# A nanobody against a Bacillus C-5 cytosine-specific DNA methylase family protein

The target is a C-5 cytosine-specific DNA methylase family protein from the Bacillus cereus group, or possibly one domain of it.

Target sequence: MYGINSLSKQQIESLREYMIIFENVEGLKNLKNKESLQEILYRFEKFLYQNEFILNFDYISWGKTEKVDRYIKNENVVKEANLITIKKLLTYHLRMNRFYEGYLCDVIYIGHMSCIIRRLMKIAKDTLNNN

Starting nanobody, numbered sequentially along the chain: QVQLQESGGGLVQAGGSLRLSCAASGRNASHYVMGWFRQAPGKEREFVAAINPSGTRTYDADSVKGRFAISRDNAKNTVYLQMNSLKPEDTAVYYCAAVFSPRIGRDPSDYEYWGQGTQVTVSS

Predicted complex (target, then binder):
């Protein structure tokens, strides 16, 4: 399985914490204070960069082939995605947030970000068990 | 699979107001981008307004900006179009549309589900 990075237990715990935050739709509504929501998203973005979840690739071309729409509209496609594809999805959504105000908040609100994180954690747990 | 049903259309005099409603049913209806489009006879469907899933962001076409306001009530899975200062050129069939997306689209091809439409007629 080329391209699969082993996630540390600390990285998995951090992902679990973000997943809990993002799965709480009422919590996101209660964070109508844009400063608080902006700080959570800033820390999440920093976490993604620091842990090598963000790739350098032609995300515009990749997105234009409607690969992102497949993942957004069908959670089962995300549940079967490999690690490299998950990193591409994270990269794409982070980049798109620069062009569309509120984009990442909506990715979280509709449950797509939580689906991505859950898949990433599954990959990590499977990697640990196969040691 | 979201099902959409518009209501609230009718005949109104120029300068008047109408409020259109779009009842959405189906799983996760509140997670859809919702939009209003309109189509006058012999013309293409044109964008009117759209709202993101949480209801915190809207976009209005320039031709209706300041006169129309889109809103939503996710507890009722209903989207509204408040139309004020109506003009004869607003006469059209108004369609509610939906798509599962984190991004508001302004083209009809961006939307997957459509209502049957409601007629709005503005008399001079």

Every structure and every effect on binding here comes from computation rather than experiment.

## CDR1 and CDR2

We begin with the starting nanobody as our reference. In its CDR1, His31→Trp is computed to be strongly unfavorable. Histidine rests against the target's Tyr109 and Ile110, whereas tryptophan keeps only Ile110, and the binder's Pro102 loses its own contact with that isoleucine. The larger ring probably does not fit without disturbing its neighbors.

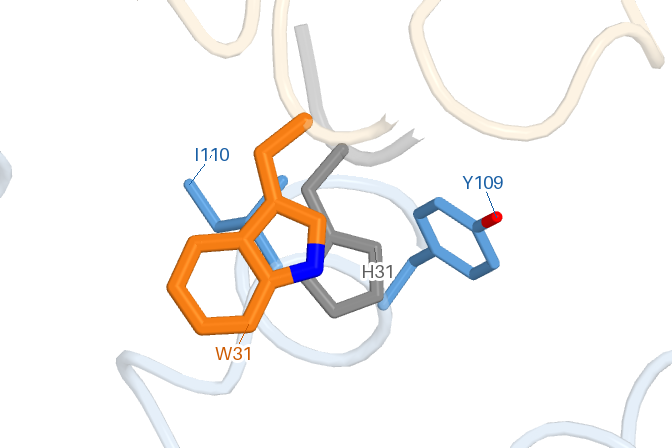
His31→Trp beside the target's Tyr109 and Ile110, with the old side chain gray, the new one orange and target residues blue. Only one of the repeated predictions is pictured each time, with dashes for its possible hydrogen bonds; only those that persist from model to model count as bonds in the text.

In CDR2, Pro53→Tyr is also computed to be highly unfavorable. Proline lies against the same target pair, Tyr109 and Ile110. The tyrosine cannot be placed reliably, so we can only suspect that the site prefers a compact, rigid residue.

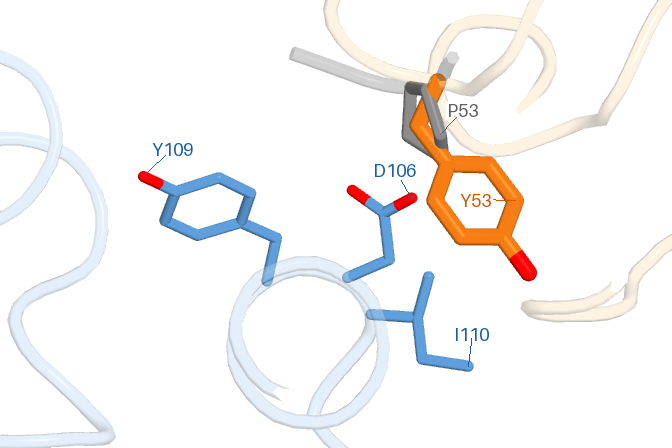
Pro53→Tyr with the target's Asp106, Tyr109 and Ile110.

Further along CDR2, Arg57→Ile comes out of the computation as unfavorable. Arginine forms a salt bridge with the target's Asp106, hydrogen-bonds to the backbone of Glu101, and touches Glu101 and Gly102. Isoleucine merely leans on Glu101. The binder's Pro53 gains contact with Asp106, but in this reference that apparently cannot replace the polar interactions.

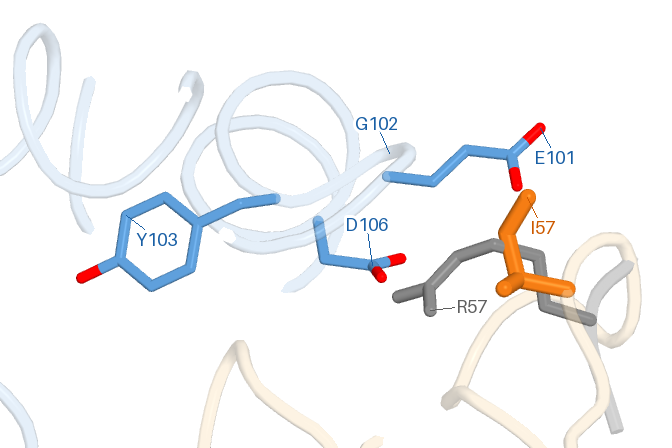
Arg57→Ile with the target's Glu101, Gly102, Tyr103 and Asp106.

## The middle of CDR3

Our next design reverses a charge with Arg103→Glu, and the computed effect is very unfavorable. Arginine lies against the target's Tyr100 and Tyr103. Glutamate keeps only Tyr103, and the binder's Arg57 loses its packing against the target's Glu101. A shorter, negative side chain is plausibly a poor match for aromatic rings on a surface with several acidic residues.

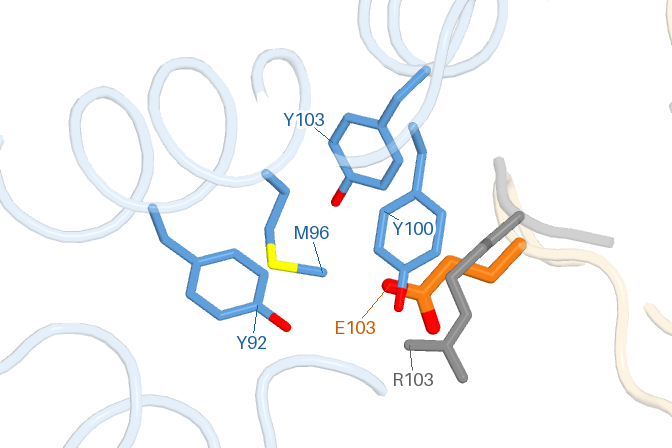
Arg103→Glu with the target's Tyr92, Met96, Tyr100 and Tyr103.

Two residues earlier, Ser101→Leu is computed to be favorable. Serine only grazes the target's Ile72 and Ile110, while leucine settles against Asp69, Ile72 and Lys73, probably covering surface that serine left open. The binder's Arg103 also gains a salt bridge to Asp69, although Arg57 gives up its hydrogen bond to the target's Glu101 backbone. This design becomes the reference.

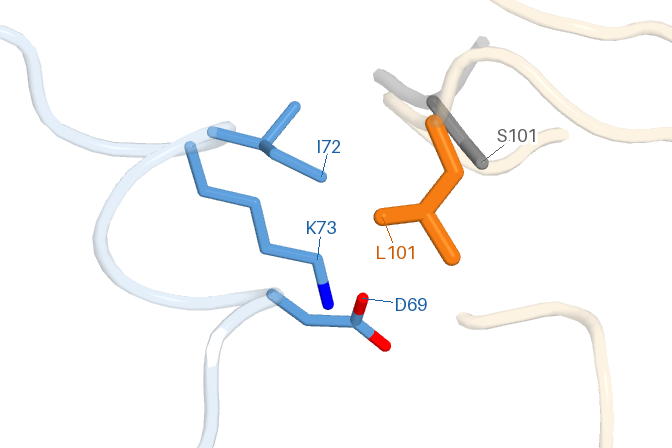
Ser101→Leu with the target's Asp69, Ile72 and Lys73.

At the same position, Leu101→Ile is computed to be unfavorable. Isoleucine still meets the target's Asp69 and Lys73 but misses Ile72. The two side chains are isomers, so shape is the likely explanation: leucine branches farther from the backbone, which may bring its methyl groups within reach of Ile72.

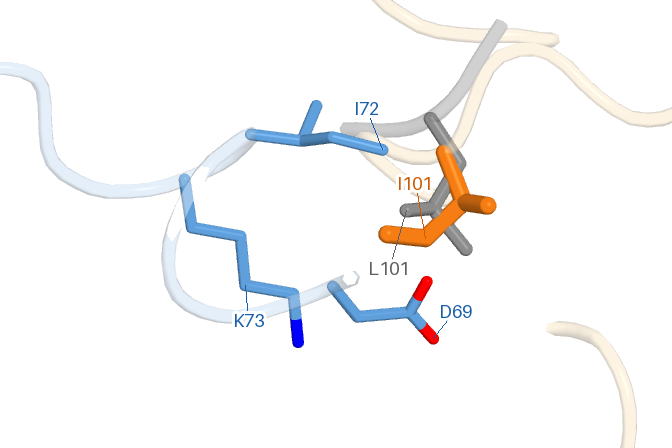
Leu101→Ile with the target's Asp69, Ile72 and Lys73.

The computation also rates Leu101→Thr as unfavorable. Where leucine sits firmly against three target residues, threonine just brushes Asp69 and Ile72. It seems too short, and perhaps too polar, to cover this patch.

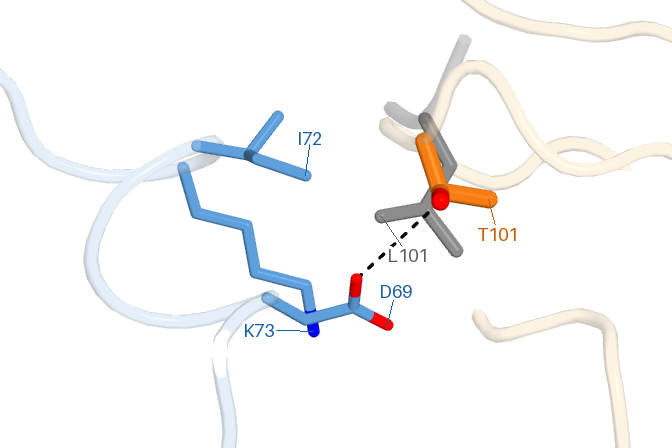
Leu101→Thr with the target's Asp69, Ile72 and Lys73.

## Across CDR2 and CDR3

We return to Arg57→Ile in CDR2, now alongside Leu101, and the substitution is computed to be roughly neutral. In this reference, arginine touches the target's Glu101 and Gly102, and its salt bridge is with Glu101 instead of Asp106. Isoleucine again only leans on Glu101. With the backbone hydrogen bond already gone, there may be less to lose, so a residue's worth can depend on its surroundings. The reference keeps arginine.

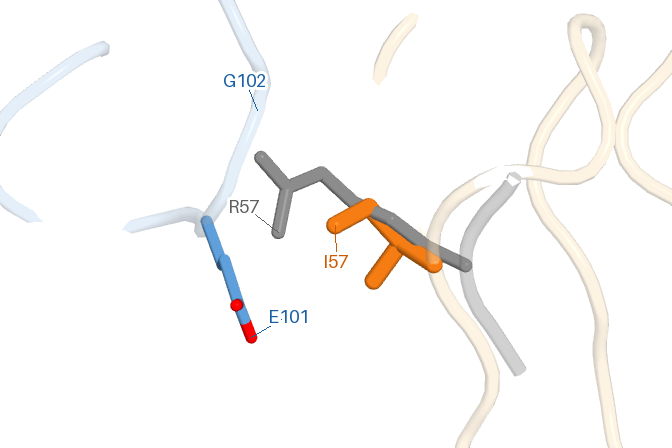
Arg57→Ile with the target's Glu101 and Gly102.

In CDR3, Pro102→Tyr is computed to be strongly unfavorable. Proline nestles among the target's Ile72, Tyr103, Asp106, Val107 and Ile110, and tyrosine retains only the first two. The binder's neighboring residues suffer too: Phe100 loses Ile110, Leu101 loses Lys73, and Arg103 loses its salt bridge to Asp69. This suggests that the bulky ring displaces the loop.

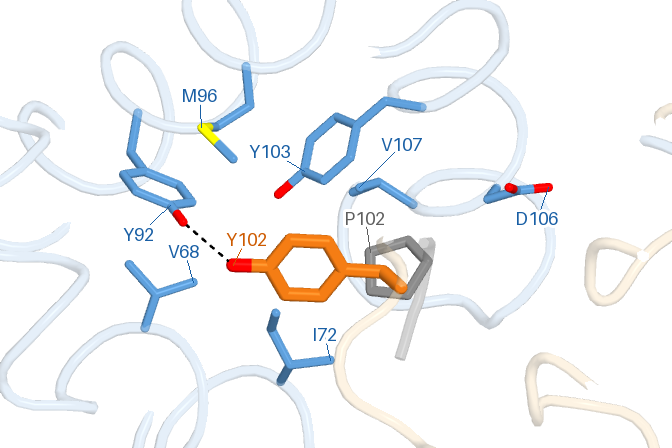
Pro102→Tyr with the target's Val68, Ile72, Tyr92, Met96, Tyr103, Asp106 and Val107.

For Ser54→Tyr in CDR2, the computed outcome is heavily unfavorable. Serine touches the target's Tyr109. Tyrosine keeps that contact, reaches Lys29 and makes a backbone hydrogen bond to Asp106, while the binder's Arg103 loses the target's Tyr100. These contacts do not readily explain so large a penalty.

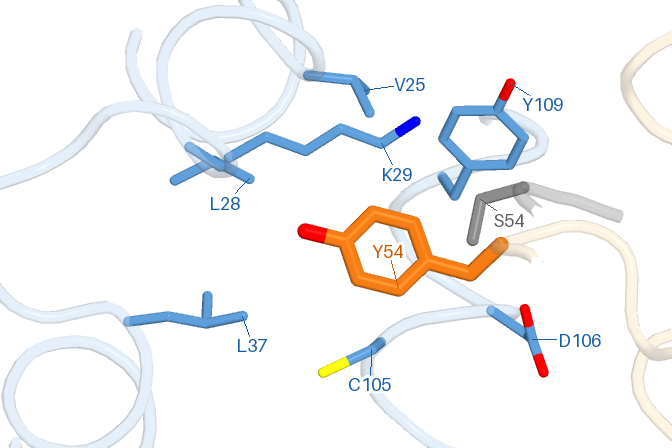
Ser54→Tyr with the target's Val25, Leu28, Lys29, Leu37, Cys105, Asp106 and Tyr109.

## CDR3 and the target's helices

Trimming CDR3 with Phe100→Ala is computed to make little difference. Phenylalanine covers the target's Ile72, Lys73 and Ile110, and alanine keeps only Lys73. The binder's Leu101 also loses Asp69 and Lys73, its Pro102 loses Ile72, and its Glu112 ends up near the like-charged Asp69. Why these changes cost so little is unclear. Phenylalanine stays in the reference.

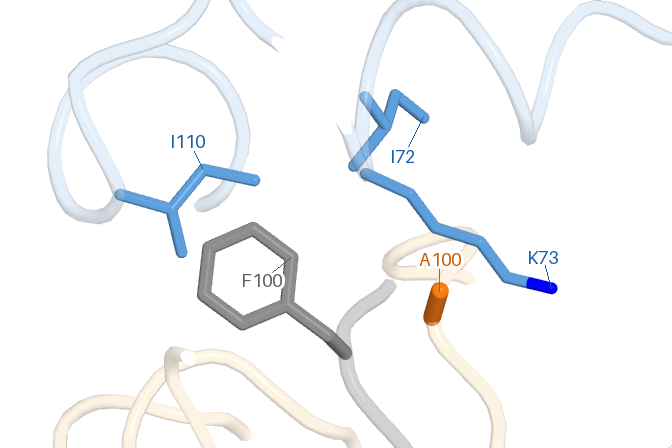
Phe100→Ala with the target's Ile72, Lys73 and Ile110.

Near the end of CDR3, Glu112→Asp is computed to be favorable. Both residues form a salt bridge with the target's Lys73, and in the new design the binder's Arg57 regains its hydrogen bond to the target's Glu101 backbone. The shorter side chain may hold the charge pair with less flexibility, though that is an inference. We carry Asp112 forward with Leu101 as the new reference.

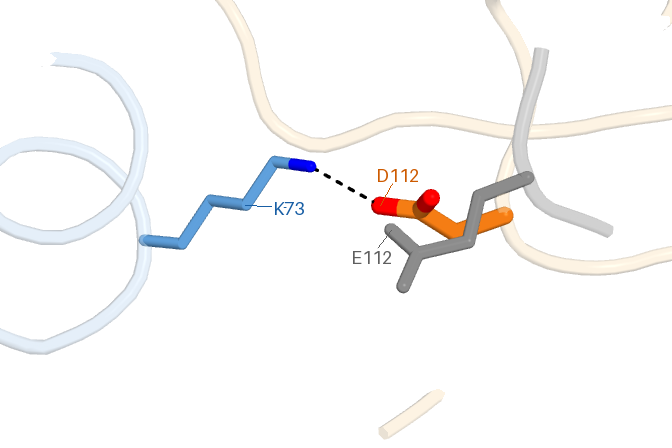
Glu112→Asp with the target's Lys73.

Back in the middle of the loop, Pro102→Phe is computed to be very unfavorable. Phenylalanine touches all the same target residues as proline: Ile72, Tyr103, Asp106, Val107 and Ile110. The only contact lost is between the binder's Phe100 and Ile110, which hardly accounts for the result. Keeping the same partners evidently need not mean fitting them as well.

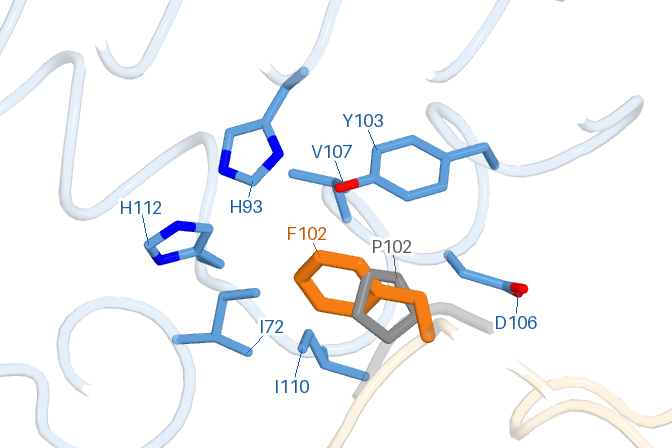
Pro102→Phe with the target's Ile72, His93, Tyr103, Asp106, Val107, Ile110 and His112.

Pro102→Leu likewise has a strongly unfavorable computed effect. Leucine keeps proline's target partners, and the binder's Ser54 gains a hydrogen bond to Asp106. However, the binder's Leu101 loses Ile72, and its Arg103 loses the target's Tyr100. Tyrosine, phenylalanine and leucine are all larger than proline and lack its backbone constraint, so either crowding or a changed loop shape could explain all three results.

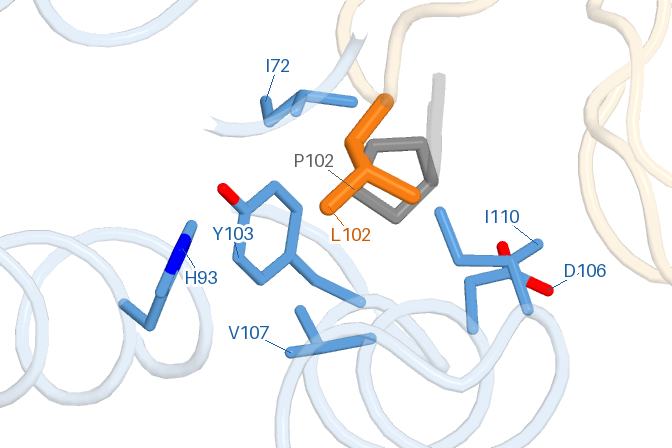
Pro102→Leu with the target's Ile72, His93, Tyr103, Asp106, Val107 and Ile110.

Next door, Leu101→Ala is computed to be unfavorable by a wide margin. Leucine's contacts with the target's Asp69, Ile72 and Lys73 give way to faint ones with Ile72 and Ile110, much as with the original serine. The binder's framework residue Asn74 also loses its hydrogen bond to Tyr109. Again, the position appears to need leucine's reach.

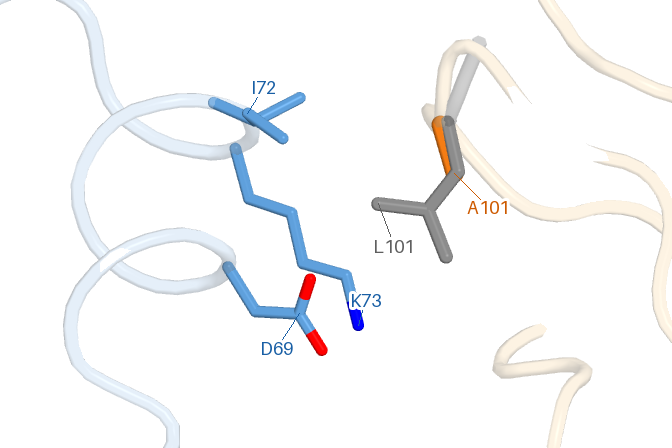
Leu101→Ala with the target's Asp69, Ile72 and Lys73.

Removing a charge with Asp112→Asn is computed to be unfavorable. The salt bridge to the target's Lys73 becomes a hydrogen bond. Because the two side chains are nearly the same size, the negative charge itself probably matters.

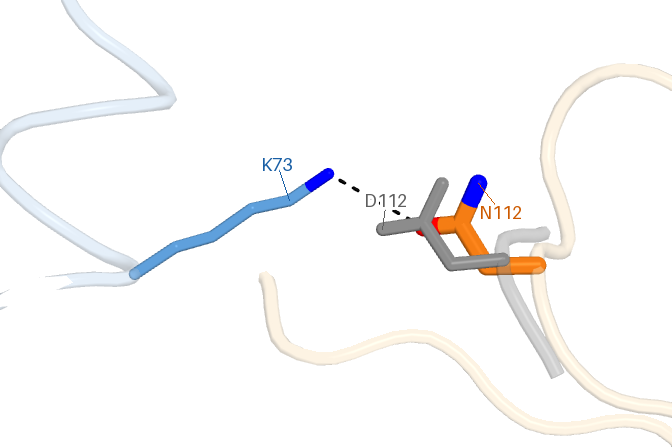
Asp112→Asn with the target's Lys73.

## The edge of CDR2

Tyr59→Asn is computed to be essentially neutral. Neither side chain makes a consistent contact with the target, which fits a position outside the binding surface. The reference keeps tyrosine.

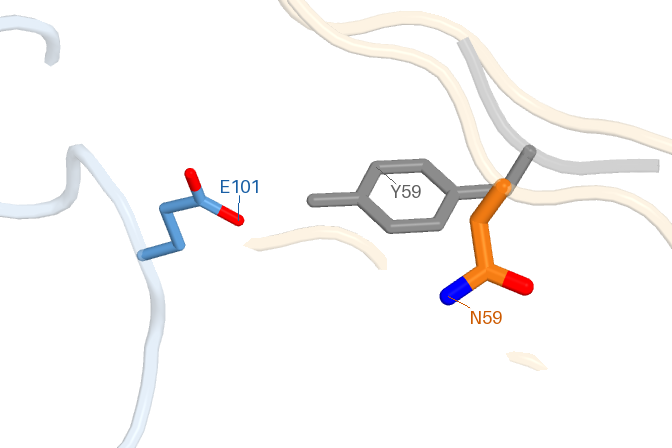
Tyr59→Asn with the target's Glu101.

## The whole interface

The best design carries Ser101→Leu and Glu112→Asp. It is computed to be far more favorable than the starting nanobody, and its interface is predicted with confidence.

Final sequence: QVQLQESGGGLVQAGGSLRLSCAASGRNASHYVMGWFRQAPGKEREFVAAINPSGTRTYDADSVKGRFAISRDNAKNTVYLQMNSLKPEDTAVYYCAAVFLPRIGRDPSDYDYWGQGTQVTVSS

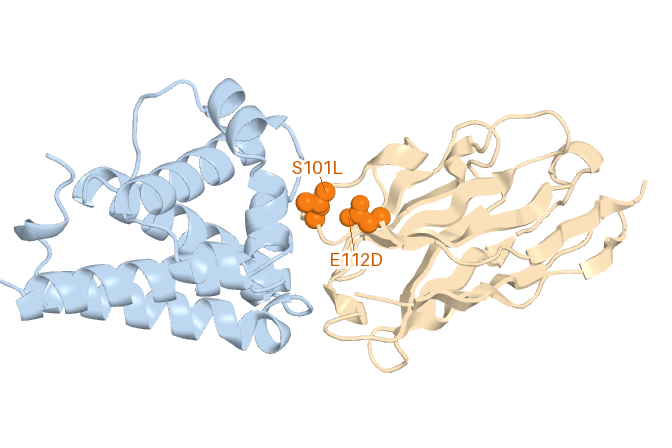
The final complex, with the target pale blue, the binder pale orange and the side chains that differ from the start as orange spheres.

So what does this target want? The predictions favor a CDR3 that fits closely against its helices. That means proline at binder position 102, among the target's Ile72, Tyr103, Asp106, Val107 and Ile110, and leucine at 101, spanning Asp69, Ile72 and Lys73. They favor arginine at 103, which reaches the target's Asp69 and Tyr100, and a short acidic side chain at 112 opposite Lys73.

Around the target's Tyr109, the predictions favor keeping the binder's His31, Pro53 and Ser54. Its Arg57 can bond to Asp106 and the target's loop backbone, although its value depends on context. The binder's Asn52 and Asn74 hydrogen-bond to Asp106 and Tyr109, respectively, but are untested. Binder positions 59 and 100 each tolerate the one smaller residue tried.

The predictions argue against large aromatics at binder positions 31, 53 and 54, bulkier residues at 102, short or beta-branched side chains at 101, a negative charge at 103, and loss of the charge at 112.